# Mutating a nanobody against an Entomomonas DUF2478 domain-containing protein

The target, a DUF2478 domain-containing protein from Entomomonas: MKNSNVDIATIMHRGDGEYDWLIREFVNELTTAGWNVQGLLTKRSRNPMIIYNLNDNQEFIISQQLGKQSLSCSLDLGELAAAAFVLRKALAEKADLVIVNRFGTAEAEGKGFIAEMLALMNEGIPILTLTNIKYLTQWNEFTGGLAVELKPNKQALHDWFKRIKNIL

The starting nanobody (numbered sequentially, not by an antibody scheme): QVQLQESGGGLVQPGGSLRLSCTASESILSLLSLGWYRQISGKERELVARILIRTDRTDYSDSVKGRFTITRDNTKNTVYLQMNSLKRGDTAVYYCNAVFYRGSSIVQIWGQGTQVTVSS

This is the structural model for those sequences.
Amino acid sequence: MKNSNVDIATIMHRGDGEYDWLIREFVNELTTAGWNVQGLLTKRSRNPMIIYNLNDNQEFIISQQLGKQSLSCSLDLGELAAAAFVLRKALAEKADLVIVNRFGTAEAEGKGFIAEMLALMNEGIPILTLTNIKYLTQWNEFTGGLAVELKPNKQALHDWFKRIKNIL
Amino acid sequence: QVQLQESGGGLVQPGGSLRLSCTASESILSLLSLGWYRQISGKERELVARILIRTDRTDYSDSVKGRFTITRDNTKNTVYLQMNSLKRGDTAVYYCNAVFYRGSSIVQIWGQGTQVTVSS
């Protein structure tokens, strides 16, 4: 039972795609050092929304354009389930760190990858995600106020990772 | 600056064994990982085996699993690679590699390399 040491962190963002490159670089550095980092990153935020498995670059088209009315999208539940499997596999492997591409609209409504995030938290597996600042309230409710908010730079990311892994 | 000193390379027949050693100039307990890569002539350097120091987890490339074993001796600041059932395809220069934090940056360093030649 891990109730006082929260290993979940987010960088808050305002715009689309703002910090995906930073998380990608951080993951590459950890992987080069031998850490088992698993998860999902966003390749494209909308029209369509595309996320990918950070280790093999398999893409998932999560929202697809529909209808001539332009801005409507529907979630591809099959693609969403396939992407969620990446997170479930990371749990089964006891990954050293799991990246969840977003805490976004679906997650703020209690959908998306919430179930997978909770399972990871219950097993004490660290999570790093990106949260749109407009969902700050929902994020705080989801994490019980125990999450860490990180500045969007490599130093903050590495200092956090060193802290959670007890590296001097 | 951490420095790495390798030993144990040489000429061996197929099916034979060698044991490589790599000694760090500082405590290996401060490292993130320590292990070996190899460079087969005309190819890029590739992972052979490494130990993640803080968790004692080991990683092996698929080509060496079951034949090579990596171990460490913390008191000697040394990592060992036991290489059994050697094949001609194992002929390469083997490089010790250490990875560690310098401040908030991950840094890696390399040994000078030791030649392993598997030939009849």

All structures here were predicted, and every statement about binding was computed from them rather than measured.

1. The verdict on p.Arg54Thr with p.Tyr101Asp was sharply reduced predicted binding. In the starting design, CDR2's Arg54 hydrogen-bonded to the backbone of target Lys165 and rested against Ile167. CDR3's Tyr101 hydrogen-bonded to target His158 and lay against Lys162 and Ile167. The variant could not be placed reliably, perhaps because two short, polar side chains could not cover that surface.

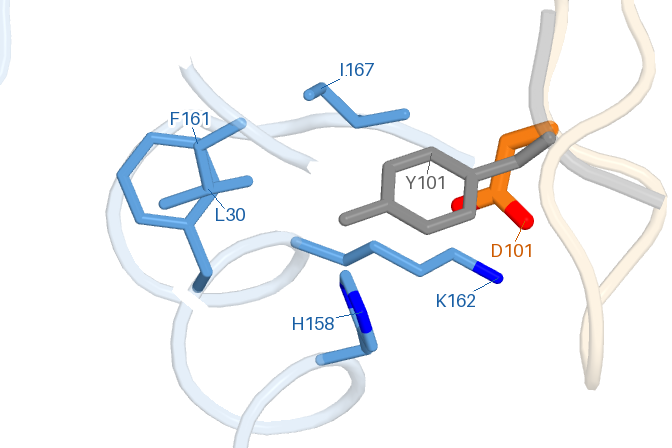
Mutation p.Tyr101Asp, overlaid on the earlier pose near target His158, Lys162 and Ile167, with the old side chain gray, the new one orange and target residues blue. The close-ups each come from a single predicted structure, whose polar contacts are dashed; the text follows the consensus of the predictions, so the two can differ.

2. Modeling suggested that, upon p.Leu32Phe and p.Arg50Gln, the binder lost much of its affinity. CDR1's Leu32 had nestled against target Trp35 and Ile167, while CDR2's Arg50 hydrogen-bonded to the backbone of target Thr32. Again no dependable pose emerged. Glutamine may have been too short to reach that backbone, or phenylalanine a poor fit for leucine's place.

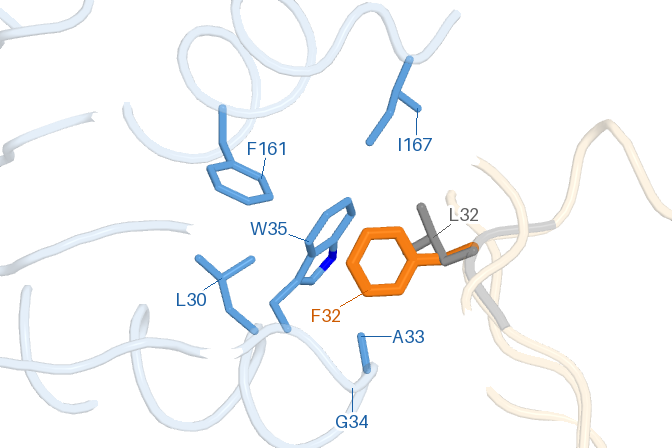
Mutation p.Leu32Phe, overlaid on the earlier pose near target Ala33, Trp35 and Ile167.

3. As far as predicted binding went, p.Leu52Gln with p.Val99Ala was beneficial. In CDR2, Leu52 had touched target Gly34, and glutamine reached Trp35 as well. In CDR3, alanine kept valine's contact with target Ala33. The binder's Leu32 also gained contact with Ala33, and its Arg54 with Trp35. A polar side chain by the target's loop and a smaller one by the helix end may have allowed closer seating, though neither was tested alone. This design became the current lead.

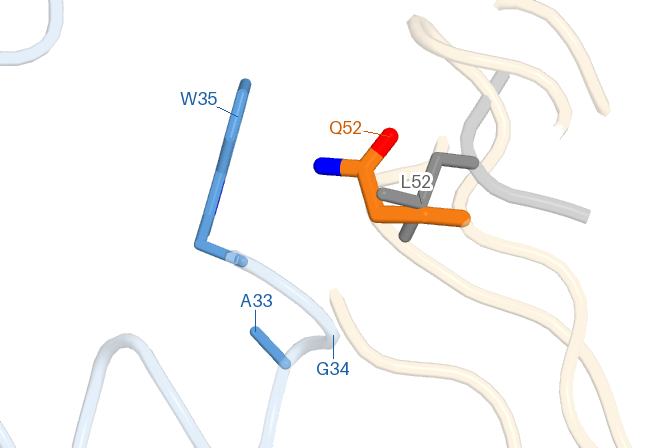
Mutation p.Leu52Gln beside target Ala33, Gly34 and Trp35.

4. As a variant of the current lead, p.Tyr101Leu with p.Ser104Thr was a far weaker binder in the prediction. Tyr101 and Ser104 had held one target helix, the serine touching Gln155 and hydrogen-bonding to Asp159. Now the nanobody adopted another pose, with Leu101 against target Asn122 and Thr104 just grazing Ile114, Leu118 and Phe142. Losing tyrosine's ring and hydroxyl plausibly loosened the original grip.

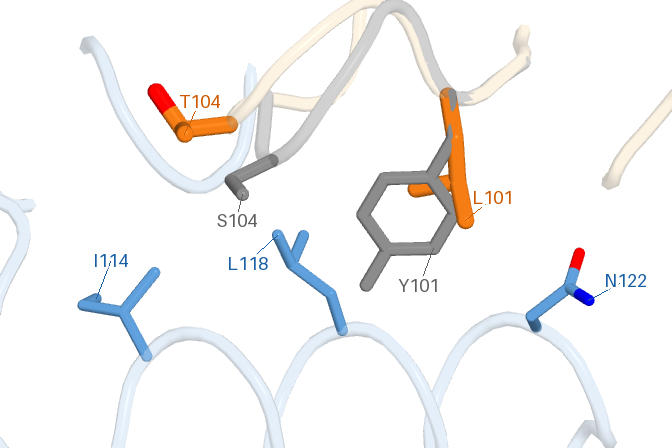
Mutations p.Tyr101Leu and p.Ser104Thr near target Ile114, Leu118 and Asn122, with the old binder overlaid on the new pose.

5. The verdict on p.Ser33Val with p.Tyr101Arg was reduced predicted binding. CDR1's Ser33 had sat against target Ala33, but valine found no lasting partner. The pose shifted here too, with Arg101 meeting target Leu118. Arginine's positive charge may have been unwelcome in tyrosine's old place beside target Lys162.

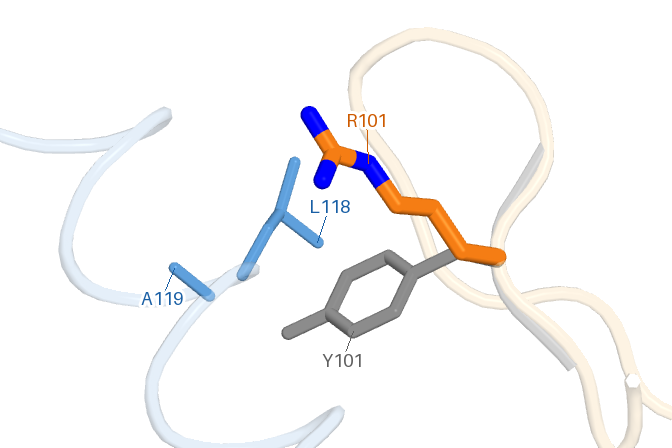
Mutation p.Tyr101Arg near target Leu118 and Ala119, with the old binder overlaid on the new pose.

6. Modeling suggested that, upon p.Leu32Thr and p.Ser104Gly, the binder lost affinity. Threonine kept leucine's contact with target Ala33, but glycine, lacking a hydroxyl, gave up the hydrogen bond to Asp159 and only brushed the helix. The backbone of binder Gly103 lost its bond to target Lys162, and Tyr101 lost touch with Ile167. New contacts with target Glu29 and Thr32 apparently did not compensate for the loosened CDR3 tip.

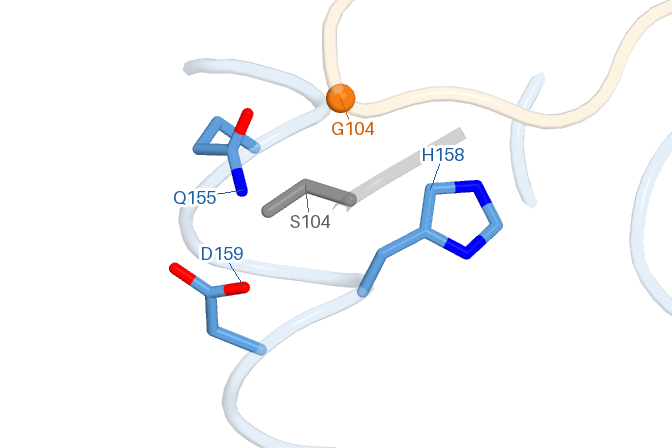
Mutation p.Ser104Gly beside target Gln155, His158 and Asp159.

7. As far as predicted binding went, p.Gly103Arg with p.Ile106Leu, both in CDR3, was highly detrimental. Arg103 preserved the backbone hydrogen bond to target Lys162. Leu106, like isoleucine, lay against target Leu30, Ala33 and His158, and it added Glu29. With only modest rearrangements elsewhere, the contacts did not explain so large a drop. The loop may have needed glycine's flexibility, or arginine may have been repelled by Lys162.

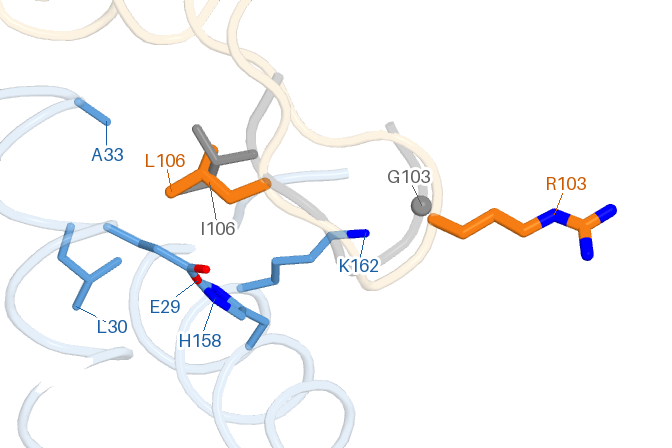
Mutations p.Ile106Leu and p.Gly103Arg near target Leu30, Ala33, His158 and Lys162.

8. As a variant of the current lead, p.Ser33His with p.Arg54Tyr was predicted to be a weaker binder. Tyrosine kept arginine's contacts with target Trp35 and Ile167 but not its hydrogen bonds to the backbone of Lys165 and Asn166. Histidine still touched target Ala33, yet the binder's Leu32 and Ala99 lost that residue, and Arg50 lost target Gly34. The bulkier ring at position 33 may have pushed its neighbors away.

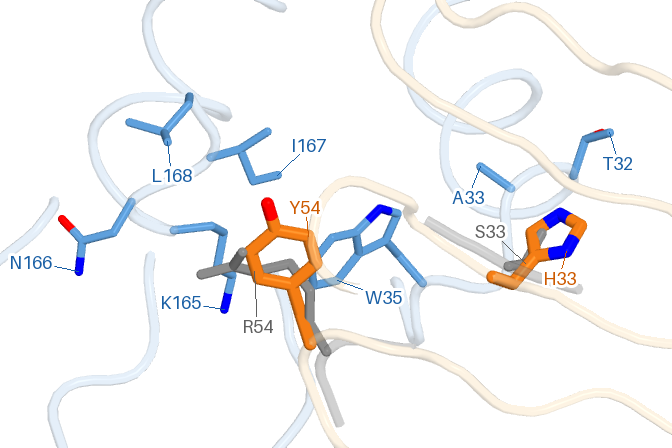
Mutations p.Arg54Tyr and p.Ser33His near target Ala33, Trp35, Lys165, Asn166 and Ile167.

9. The verdict on p.Ala99Ser with p.Ser104Asp was greatly reduced predicted binding. Ser99 stayed against target Ala33, and Asp104 against Gln155, but the hydrogen bond to target Asp159 vanished, as did the one from binder Gly103 to Lys162. Some CDR2 contacts were gained, evidently to little effect. Facing one carboxylate with another probably cost more than the missing hydroxyl alone.

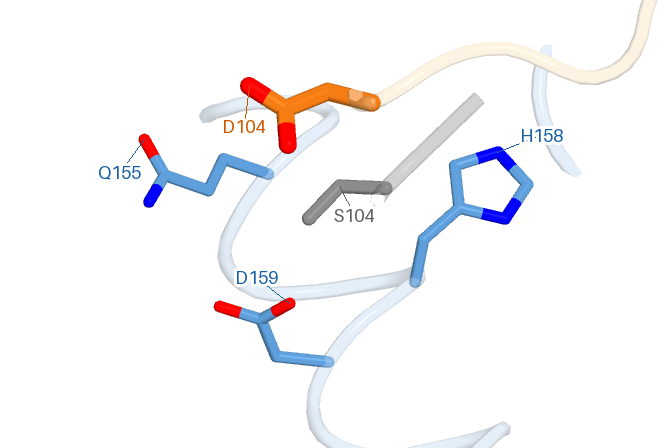
Mutation p.Ser104Asp beside target Gln155, His158 and Asp159.

10. Modeling suggested that, upon p.Leu34Met and p.Arg54Tyr, the binder gained affinity, and this design became the current lead. Tyr54 again lay against target Trp35 and Ile167 without arginine's hydrogen bonds, and binder Thr55 now joined it on Trp35. Neither leucine nor methionine at CDR1 position 34 made steady contact, so any effect there was presumably indirect. Since design 8 shared this tyrosine, its loss now pointed toward His33.

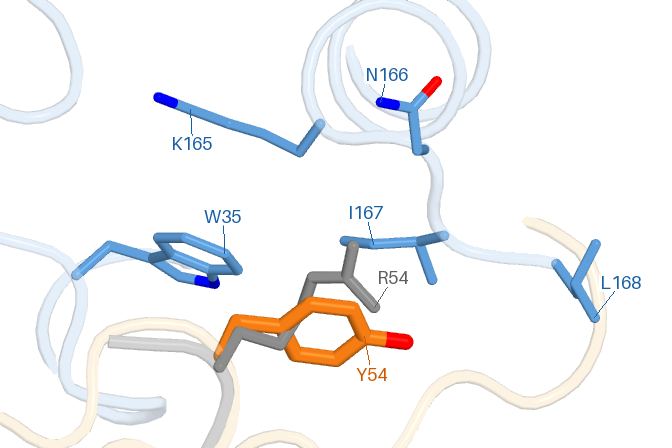
Mutation p.Arg54Tyr beside target Trp35, Lys165, Asn166 and Ile167.

11. As far as predicted binding went, p.Ser33Thr with p.Arg57Glu was strongly detrimental. CDR2's Arg57 had leaned on target Asn36 and formed a salt bridge with Asp96. Glutamate made no stable contact, as one might expect from reversing a charge opposite an acid. Thr33 still touched target Ala33, but binder Arg50 and Ala99 lost contacts just as they had with His33, so crowding may have contributed.

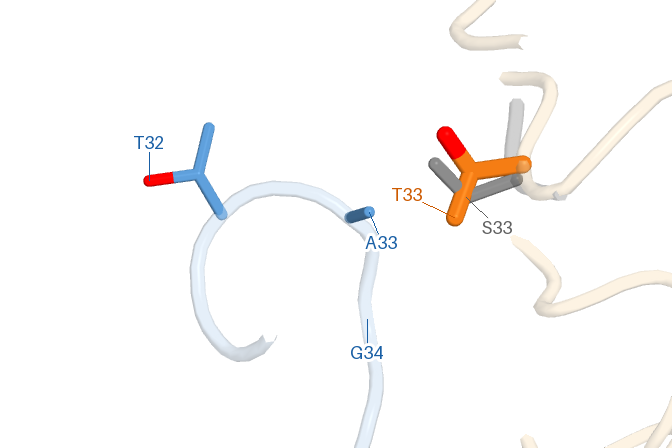
Mutation p.Ser33Thr beside target Thr32, Ala33 and Gly34.

12. As a variant of the current lead, p.Arg50Gly with p.Arg57Lys was expected to bind far more weakly, and its placement was uncertain. Glycine removed the side chain that had bonded to the backbone of target Thr32 and touched Gly34. Lysine kept a positive charge available for target Asp96, so the loss of Arg50 seemed the likelier cause, although the two were not separated.

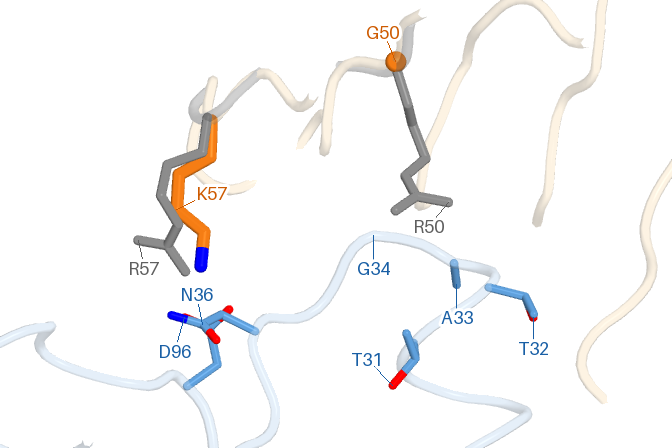
Mutations p.Arg57Lys and p.Arg50Gly, overlaid on the earlier pose near target Thr32, Gly34, Asn36 and Asp96.

13. The verdict on p.Gln52His with p.Tyr101Met was much poorer predicted binding, with no trustworthy pose. In the current lead, Gln52 hydrogen-bonded to the backbone of target Ala33, a geometry that a rigid ring might not match. Methionine offered a nonpolar surface but could not reproduce tyrosine's bond to target His158. Like the other Tyr101 replacements, it came with loss of the original pose.

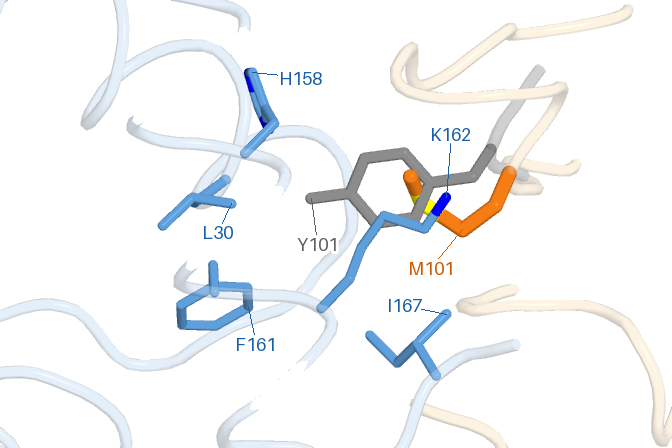
Mutation p.Tyr101Met, overlaid on the earlier pose near target His158, Lys162 and Ile167.

14. Modeling suggested that, upon p.Thr55Phe and p.Asp59Leu in CDR2, the binder lost a great deal of affinity. Thr55 had rested against target Trp35, while Asp59 only skimmed Gly34. The variant had no reliable placement, which such modest contacts hardly explained. Two larger, hydrophobic side chains may have crowded the interface edge or altered the loop.

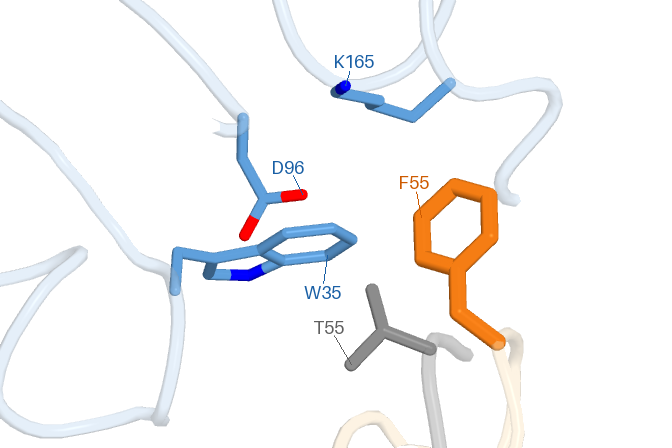
Mutation p.Thr55Phe shown with target Trp35, Asp96 and Lys165.

15. As far as predicted binding went, p.Gln52Asn with p.Tyr54Arg was beneficial. The shorter amide at position 52 hydrogen-bonded to the backbone of target Gly34 instead of Ala33 and no longer touched Trp35. The restored Arg54 lay against target Trp35 and Ile167, as tyrosine had. Binder Thr55 and Gln108 lost their contacts, so the gain may have reflected a better fit of asparagine to the exposed loop backbone, though arginine could share the credit. This design, still carrying Met34 and Ala99, became the current lead.

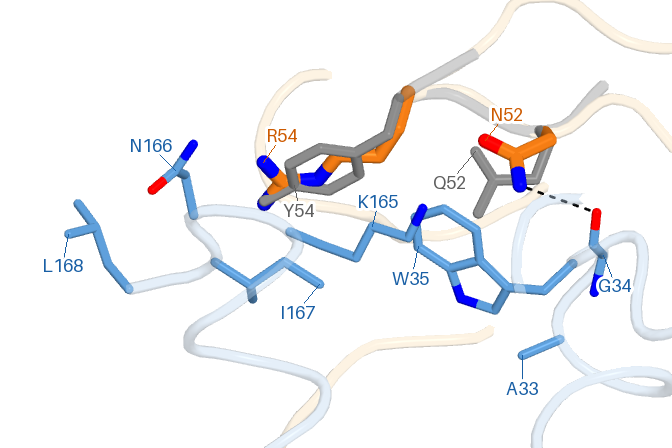
Mutations p.Tyr54Arg and p.Gln52Asn near target Ala33, Gly34, Trp35 and Ile167.

16. As a variant of the current lead, p.Ser33Glu with p.Arg50Pro was a much weaker binder by prediction. Ser33 had by now been hydrogen-bonding to the backbone of target Ala33, and Arg50 to that of Thr31 and Thr32. Glutamate merely touched Ala33, and proline made no consistent contact. Free carbonyls at a helix end favor hydrogen-bond donors and positive charge, and neither new side chain supplied these.

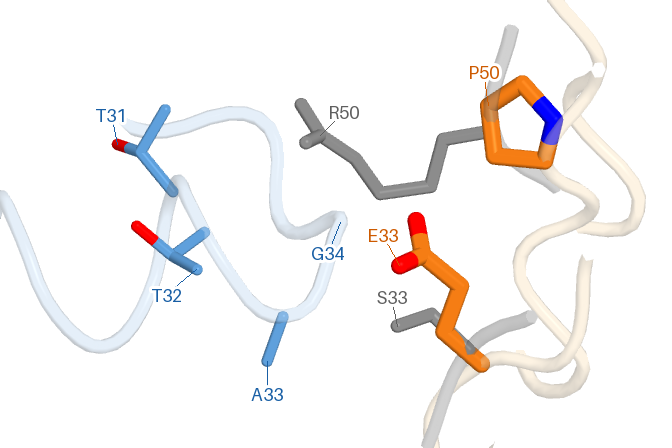
Mutations p.Ser33Glu and p.Arg50Pro near target Thr31, Thr32, Ala33 and Gly34.

17. The verdict on p.Ser33Asn with p.Ile106Glu was severely reduced predicted binding, and the complex could not be modeled with confidence. Ile106 had occupied a largely nonpolar patch formed by target Leu30, Ala33 and His158, where a carboxylate would probably be costly to bury. Asparagine may also have been too large to reproduce serine's bond to the Ala33 backbone.

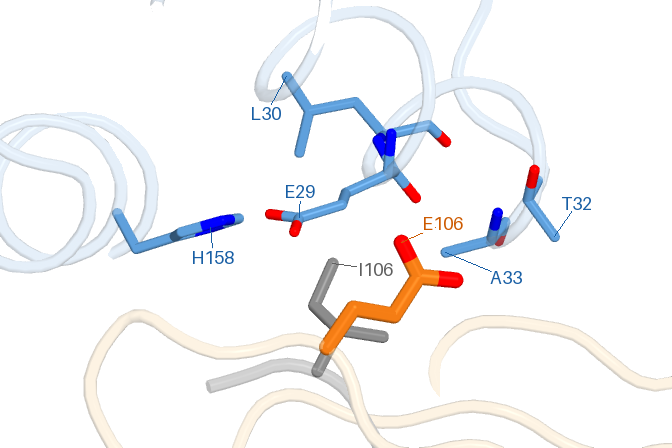
Mutation p.Ile106Glu, overlaid on the earlier pose near target Glu29, Leu30, Ala33 and His158.

18. Modeling suggested that, upon p.Leu32Trp and p.Ser104His, the binder lost much of its affinity. Tryptophan pressed against target Ala33 and Trp35, which leucine now only grazed, and histidine kept serine's contact with Gln155 and its bond to Asp159. Binder Asn52 no longer lay against target Gly34, but the contacts otherwise gave little reason for the drop. The larger rings may have strained the fit.

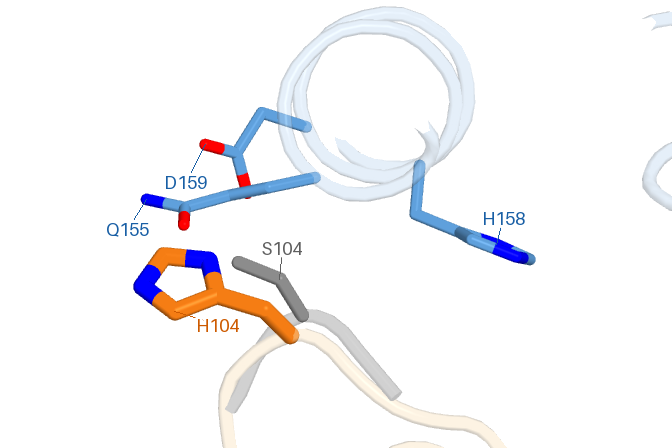
Mutation p.Ser104His beside target Gln155, His158 and Asp159.

Design 15 was the best overall, with a confidently modeled interface and far better predicted binding than the start. It carried p.Leu34Met, p.Leu52Asn and p.Val99Ala, with position 54 back to arginine.

Its sequence was: QVQLQESGGGLVQPGGSLRLSCTASESILSLLSMGWYRQISGKERELVARINIRTDRTDYSDSVKGRFTITRDNTKNTVYLQMNSLKRGDTAVYYCNAAFYRGSSIVQIWGQGTQVTVSS

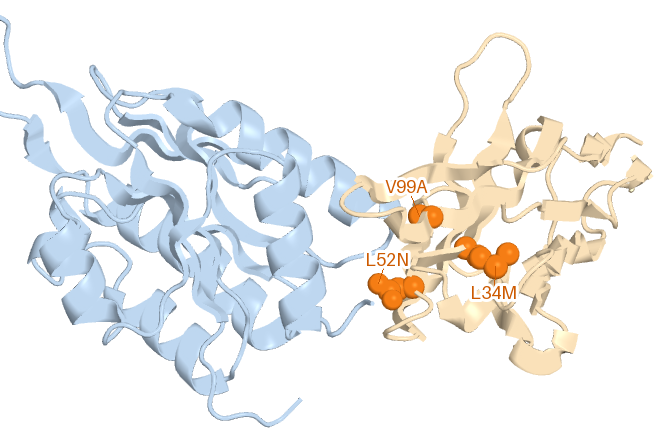
The final complex, with the target pale blue, the binder pale orange and side chains that differ from the start shown as orange spheres.

Because mutations came in pairs, the lessons for single positions remained inferences. Along the target helix from Gln155 to Lys162, the predictions favored an intact CDR3 tip: Tyr101 to bond with His158 and cover Lys162 and Ile167, Gly103 with its backbone bond to Lys162, and a small hydroxyl-bearing Ser104 facing Asp159. Beside these, hydrophobic Ile106 suited the patch around target Leu30, and a small Ala99 sat against Ala33.

At the helix end and loop from target Thr31 to Gly34, the predictions favored side chains that donate hydrogen bonds to backbone: the binder's small Ser33, long and positive Arg50, and an amide at 52, with asparagine in the best design. Position 54 could cover target Trp35 and Ile167 with arginine or tyrosine. Arg57 was best left in place near target Asn36 and Asp96, although the final model lacked its salt bridge.

The predictions disfavored designs that replaced Tyr101, Arg50 or Ser104, enlarged Ser33, put aromatic rings at binder positions 32 or 55, or placed an acid at 57, 104 or 106. Extra contacts alone did not reliably improve predicted binding.